User: The site on this Aneurinibacillus migulanus carbon-nitrogen hydrolase spans two helices and neighbouring loops, mixing both charges with small hydrophobic patches. How can an antibody Fv complement it?

Target: MKIKVAAVQFEAGVGLKQENRLQMKQWINTIMAEHPDCSIIVFPELVVSGYDCGCHMAALAEEVEGESYRFFSEEARRYGVHIAYGNIERSGQEDRPYNTVWLIGSDGSLLHTYRKIHLTSLEEAYFTPGEALPQSLCQIQHGLCVG

Starting design: VH: EVQLVESGGGLIQPGGSLRLSCAASGLSVSYFLSSWVRQAPGKGLEWVSVIQRNGATDYADSVKGRFTISRDNSKNTLYLQMNSLRAEDTAVYYCARGPAVLASWGQGTLVTVSS VL: DIQMTQSPSSLSASVGDRVTITCQASQDVGNYLNWYQQKPGKAPKLLIYDASNLHTGVPSRFSGSGSGTDFTFTISSLQPEDIATYYCQQDLSPRWTFGQGTRLEIK

Predicted starting complex, target first:
């Protein structure tokens, strides 16, 4: 069985969460119009918040089932496609959230979150590392790259 | 370009059954959300039923239990099985691809339920 | 179900007029609100998707705005070929719902 994967090259606006979500929505629309057999769409780490938000990261952080999850849960269900994306996740550490990837199933359910475990030196100033190796609910297979 | 063509409409007596077809071309019906929408003469658009890409189905309350949406991937065709037909089911029936941003609509097939 | 209420039910206007039609959803639909044009004997034609995006090939005199529950559709300068019935529709839910329609006529 082949799984078609679309990997999006997308330069997110730093701190511009709503603008970034709307651009991601436009990419999902374009991908599903041109590649309707696509099984999963993959966006970059921290795509919702933008990368390198500095000291503003805590203010941008979201709960696991926060605004961005609800938005992309509906997009995934509407197209019947899996969506993976990065965002800042609230951690309980006041100024040090997680760098997290969400995997949303084609029915809109949250299949997995993956918190980055091995932070770079620069990331350690701003993020809390993940605590355990995740159990994968889905594995991304080789497929079509679009962008 | 995705194209949708409805067929199977006609005149039927109340209590009768009819199966509508929506033949798709340009894309497999297994890859998109499909809906039936009807329009009674001189009236507005009324959603009837949906089958989502993952196979989940739903129905308007007015037709639930009497109508069944399905698809046959080998024939690339969407179906609406209509049982226990009533006069108020008289309408032009359209099949449509969703979400709306990907819209394709057929030209419709007329179903008349009359004695 | 999400109910869609259109206003007005019918409208008469002159060629060149600005025409405005409104649509209200019974609950928040975000920007998942679409506008269709339907001419007699024809299938509905999508004009505006996701509240404000013009569908491919649709003239720029058509526009849409709004989010949440209150939406507006505008024809900036009415043309004779714009005589039709117009519908709003939400597709946030797989259970699509349509406004009752607005019949547009030329004075």
């Amino acid at each position: 069985m082949k799984i078609k994967v679309a990997a999006v090259q997308f330069e997110a606006g730093v701190g511009l969460k709503q603008e970034n979500r709307l651009q991601m929505k436009q990419w999902i629309n374009t991908i599903m119009a041109e590649h309707p057999d696509c099984s999963i769409i993959v966006f970059p780490e921290l795509v919702v918040s933008g990368y390198d938000c500095g000291c503003h990261m805590a203010a941008l952080a979201e709960e696991v089932e926060g605004e961005s999850y609800r938005f992309f849960s509906e997009e995934a269900r509407r197209y019947g496609v899996h969506i993976a994306y990065g965002n800042i996740e609230r951690s309980g550490q006041e100024d040090r959230p997680y760098n997290t990837v969400w995997l949303i199933g084609s029915d809109g359910s949250l299949l997995h979150t993956y918190r980055k475990i091995h932070l770079t030196s620069l990331e350690e100033a701003y993020f809390t590392p993940g605590e355990a190796l995740p159990q994968s609910l889905c594995q991304i297979q080789h497929g079509l790259c679009v962008g | 370009e995705v194209q949708l063509v409805e067929s199977g409409g006609g005149l039927i007596q109340p209590g009768g059954s009819l199966r509508l077809s929506c033949a798709a071309s340009g894309l497999s019906v297994s890859y998109f959300l499909s809906s039936w929408v009807r329009q009674a003469p001189g009236k507005g658009l009324e959603w009837v039923s949906v089958i989502q890409r993952n196979g989940a189905t739903d129905y308007a309350d007015s037709v639930k239990g009497r109508f069944t949406i399905s698809r046959d991937n080998s024939k690339n065709t969407l179906y609406l099985q209509m049982n226990s037909l009533r006069a108020e089911d008289t309408a032009v029936y359209y099949c449509a691809r969703g979400p709306a941003v990907l819209a394709s609509w057929g030209q419709g097939t007329l179903v008349t339920v009359s004695s | 179900d999400i109910q869609m209420t259109q206003s007005p039910s019918s409208l008469s206007a002159s060629v060149g007029d600005r025409v405005t039609i409104t649509c209200q959803a019974s609950q928040d639909v975000g920007n998942y609100l679409n506008w269709y044009q339907q001419k007699p004997g024809k299938a509905p034609k999508l004009l505006i998707y996701d509240a404000s995006n013009l569908h491919t090939g649709v003239p720029s005199r058509f526009s849409g705005s709004g989010s949440g529950t209150d939406f507006t559709f505008t024809i900036s300068s009415l043309q004779p070929e714009d005589i039709a019935t117009y519908y709003c529709q939400q597709d946030l839910s797989p259970r699509w719902t349509f406004g009752q329609g607005t019949r547009l006529e030329i004075k």

Reply: It has to bury nonpolar surface without stranding polar groups. All structures and effects here come from computation, with no experimental confirmation. Numbering is sequential along each chain, and residues not marked heavy or light are the target's.

User: Is heavy Y31D a predicted upgrade over the starting design?

Reply: No, it's a sideways move. In CDR-H1, aspartate rests against P36 and D37 as tyrosine does, so the ring seems dispensable. The start remains the working design.

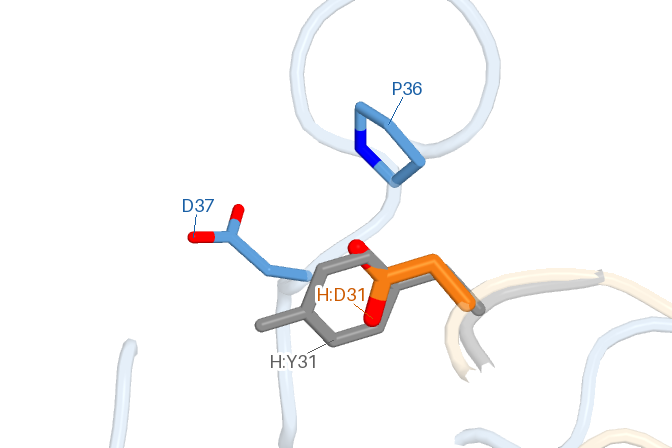
Heavy Y31D beside P36 and D37, with the old side chain gray, the new one orange and target residues blue. Only one of the repeated predictions is pictured each time, with dashes for its possible hydrogen bonds; the text counts only contacts that most of the models share.

User: Up, down or flat: predicted binding after light N31D?

Reply: Up. This CDR-L1 residue trades a hydrogen bond to K25 for a salt bridge, and matching the lysine's charge probably explains the gain. The mutation joins the working design.

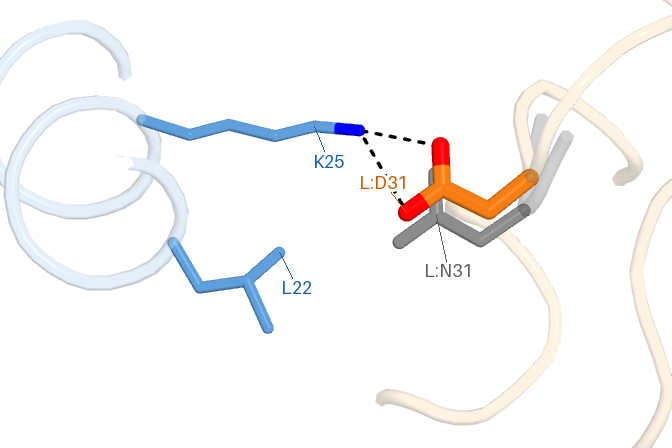
Light N31D with L22 and K25.

User: Suppose heavy Y31D + heavy L102S + light P94S were present. Would the model expect a poorer binder?

Reply: Yes, a much poorer one. Heavy L102 in CDR-H3 covers M32, A33 and Y79, whereas serine only grazes Y79. Light S94 loses proline's faint touch on R77, while heavy D31 keeps its neighbours. Lost hydrophobic packing is a plausible cause, though the mutations act together.

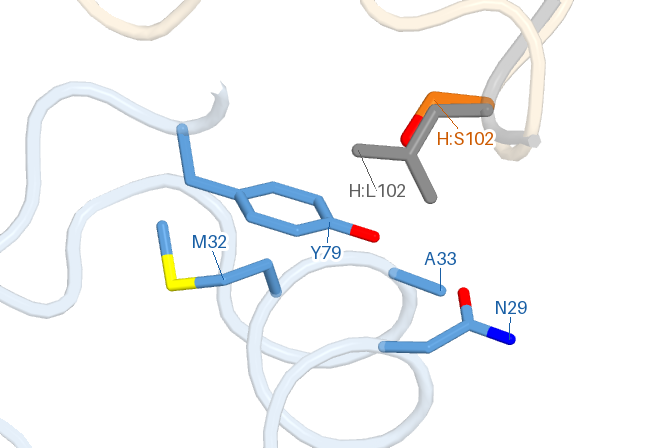
Heavy L102S with M32, A33 and Y79.

User: True or false: heavy L102S alone would boost predicted affinity.

Reply: False; it goes down, though less than with all three. Serine again leaves M32 and A33 and scarcely reaches Y79, suggesting that this design relies on leucine to cover the patch.

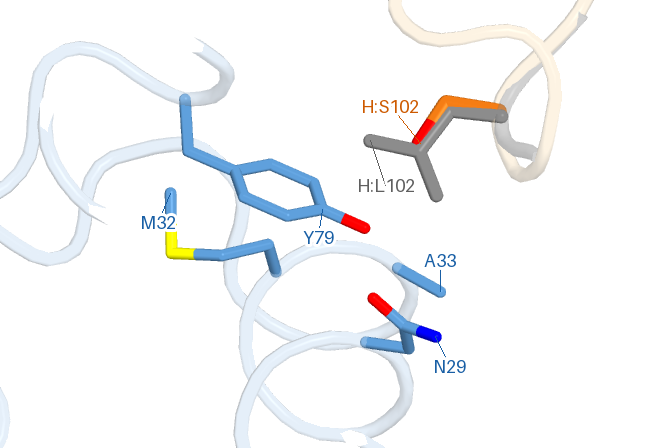
Heavy L102S near N29, M32, A33 and Y79.

User: Classify the predicted effect of heavy Y31D + heavy V101L + light D31Y: enhancing, neutral or detrimental?

Reply: Strongly detrimental. Light Y31 gives up the K25 salt bridge for a hydrogen bond to Q18 and contact with L22. Heavy L101 keeps valine's contact with N29 but loses Y79, and heavy L102 slips off M32. Heavy D31 stays put. The broken charge pair may contribute, but this trial cannot isolate it.

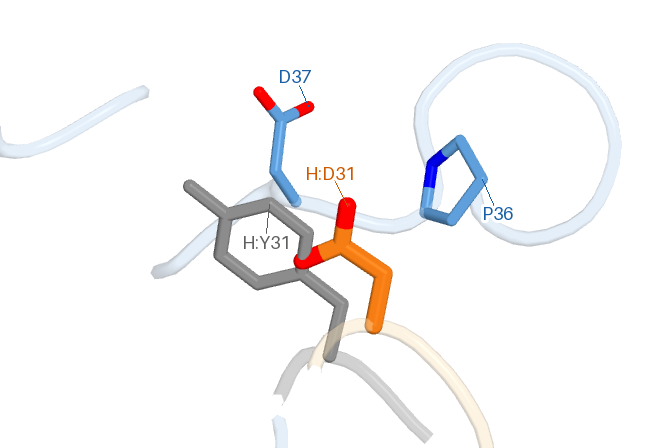
Heavy Y31D with P36 and D37.

User: Is heavy P99N + heavy A100Y + light D50E an upgrade in the predictions?

Reply: No, it's a steep downgrade, and the model cannot place the antibody reliably. In the working design, heavy P99 lies against R78 and Y79, heavy A100 brushes R78, and light D50 pairs with K25 and R78. Reshaping CDR-H3 while lengthening the acid may disturb that fit. The working design stands.

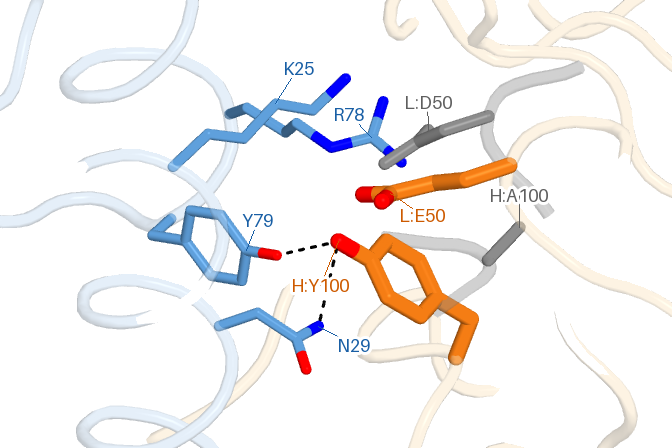
Light D50E and heavy A100Y with K25, N29, R78 and Y79.

User: Where does predicted binding go after heavy Y31F + heavy R53G + light Y32F?

Reply: Far down, with no dependable binding geometry. Glycine cannot supply the hydrogen bonds from heavy R53, in CDR-H2, to the backbone of P36, C38 and G80. Light F32 lacks the hydroxyl that bonds to E75, and heavy F31 loses one beside P36 and D37. Their separate costs are unknown.

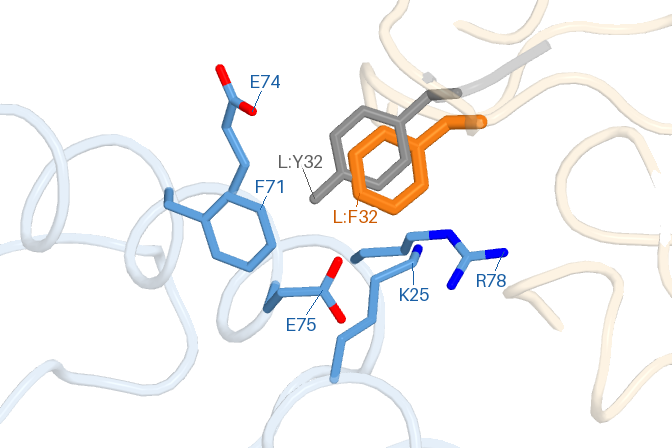
Light Y32F with K25, E74, E75 and R78.

User: With heavy L27Y + heavy Y31F + light Y49W, is a poorer binder expected?

Reply: Yes, a poorer one. Heavy Y27 loses leucine's hold on P36, while heavy F31 retains P36 and D37. In the framework, light W49 presses on Q26 and N29, which tyrosine only skims, but heavy V101 loses N29. The added bulk may displace existing contacts.

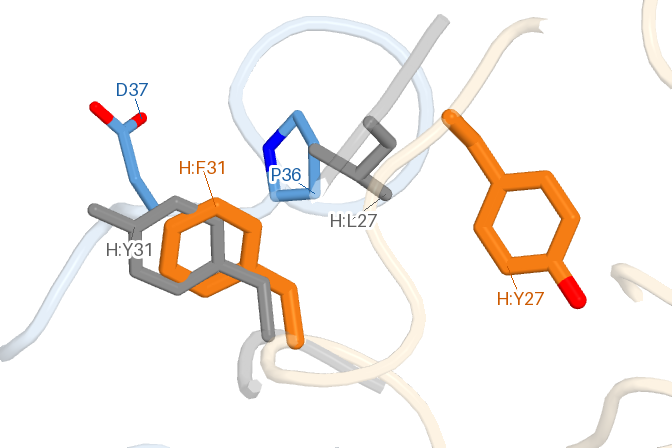
Heavy Y31F and heavy L27Y with P36 and D37.

User: True or false: heavy R53K would raise computed affinity.

Reply: False; it falls. Lysine keeps the backbone hydrogen bond to G80 but loses those to P36 and C38. The charge is unchanged, so arginine's advantage is probably its broad guanidinium group, which reaches several carbonyls at once.

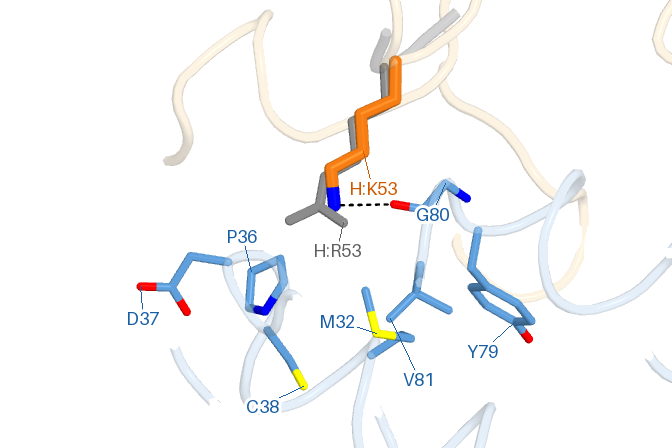
Heavy R53K with P36, C38 and G80.

User: How would the model classify heavy L27V + heavy R53Y + light Y32R?

Reply: Severely detrimental, leaving the complex's arrangement uncertain. The mutations shorten the side chain at P36, remove arginine's backbone bonds and replace the ring lying against E74, E75 and R78. Any of these could contribute, and none is kept.

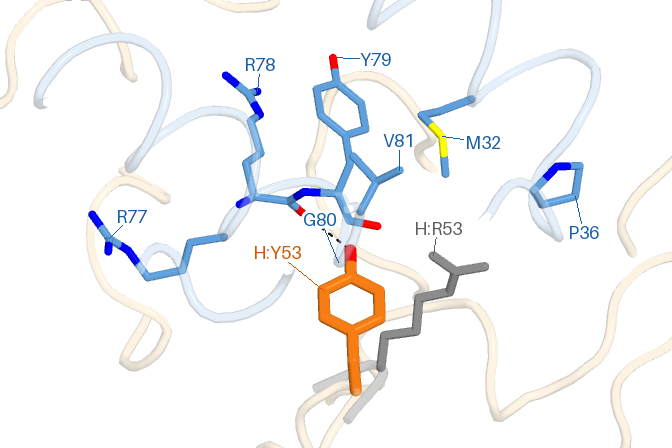
Heavy R53Y with P36, Y79 and G80.

User: Is heavy Y31D a predicted upgrade now that light D31 is present?

Reply: No, it's sideways again. Either side chain contacts P36 and D37, so the position appears tolerant. The working design keeps tyrosine.

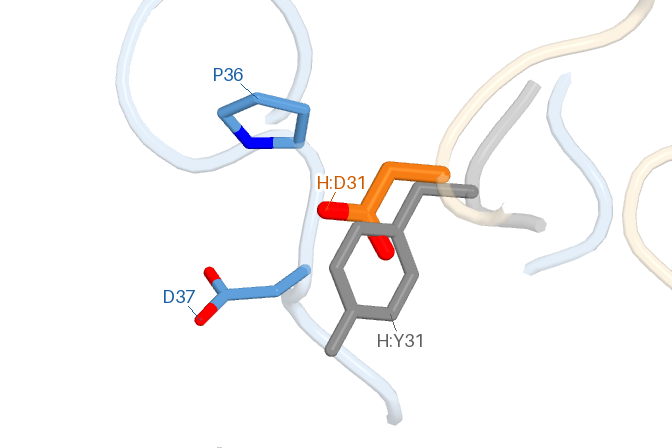
Heavy Y31D against P36 and D37.

User: Up, down or flat in the model: heavy V101L + heavy L102S + light L92R?

Reply: Up, by a lot. Light R92 in CDR-L3 forms a salt bridge with E74, replacing leucine's packing there and a backbone bond to R77. Heavy L101 leaves Y79 but spreads across N29, T30 and A33. Heavy S102 touches only A33, while heavy R97 gains hydrogen bonds to the M32 and A33 backbone.

Heavy L102S is unfavorable alone, so context seems to matter: perhaps serine makes room for heavy L101 and heavy R97. No single mutation can take the credit, and all three enter the working design.

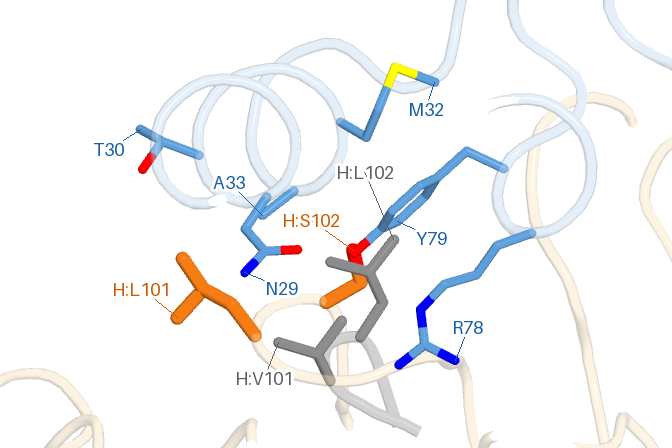
Heavy V101L and heavy L102S with N29, T30, M32 and A33.

User: Suppose heavy Y31E + heavy L101E + heavy S102A came next. Would predicted binding be poorer?

Reply: Yes, far poorer. Heavy E101 hydrogen-bonds to T30 but gives up leucine's packing along the helix. Heavy E31 puts negative charge near D37, and heavy A102 still touches A33. Lost packing and repulsion are plausible causes, although aspartate is tolerated at heavy 31.

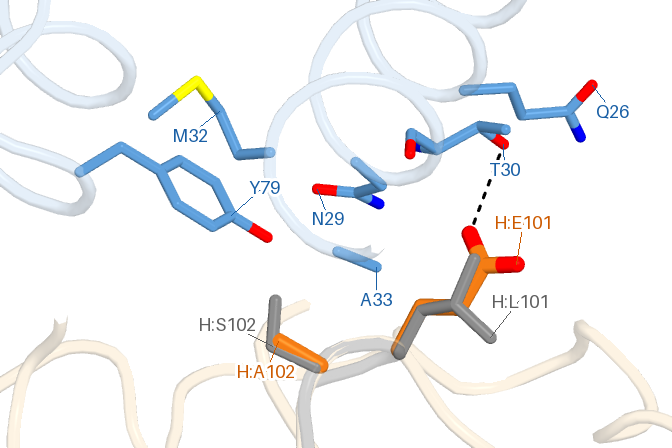
Heavy L101E and heavy S102A with N29, T30 and A33.

User: True or false: heavy L101I would boost modelled affinity.

Reply: False; it drops sharply. Isoleucine keeps N29 but loses T30 and A33, and heavy R97 loses its bonds to M32 and A33. The two side chains are isomers, so shape is the likely cause: branching nearer the backbone seems to spoil this fit.

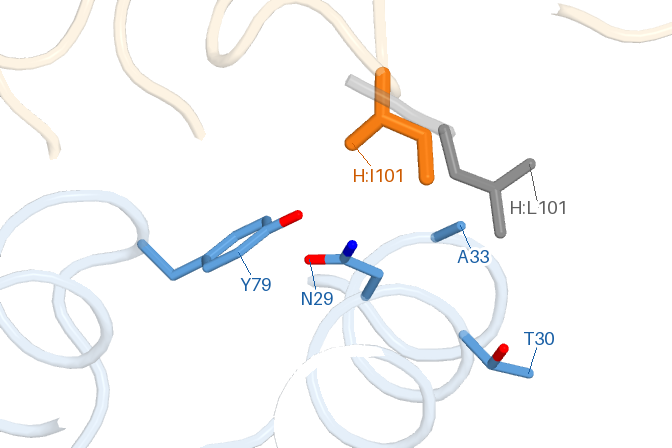
Heavy L101I with N29, T30 and A33.

User: Which design is best overall, and what does this target want?

Reply: The best carries light N31D + heavy V101L + heavy L102S + light L92R. It has a confidently modelled interface and is predicted to bind far better than the start.

Final design: VH: EVQLVESGGGLIQPGGSLRLSCAASGLSVSYFLSSWVRQAPGKGLEWVSVIQRNGATDYADSVKGRFTISRDNSKNTLYLQMNSLRAEDTAVYYCARGPALSASWGQGTLVTVSS VL: DIQMTQSPSSLSASVGDRVTITCQASQDVGDYLNWYQQKPGKAPKLLIYDASNLHTGVPSRFSGSGSGTDFTFTISSLQPEDIATYYCQQDRSPRWTFGQGTRLEIK

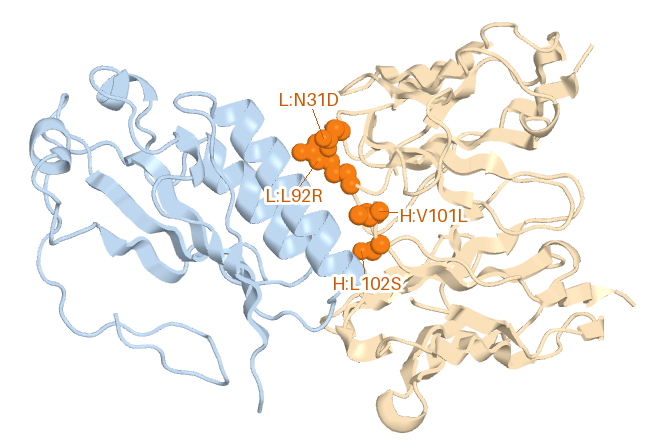
The final complex, with the target pale blue, the binder pale orange and side chains that differ from the start as orange spheres.

The predictions favor complementary charges on the light chain: light D31 facing K25 and, as part of a combination, light R92 facing E74. Light D50 and light D91 pair with R78, and light Y32 bonds to E75, though none is tested alone.

On the heavy chain, they favor arginine at 53 for the loop backbone, and leucine at 101 along N29, T30 and A33, accompanied by heavy S102 and the backbone bonds of heavy R97. Heavy 31 accepts tyrosine or aspartate. They argue against lysine at heavy 53, isoleucine at heavy 101, and serine at heavy 102 without its accompanying mutations.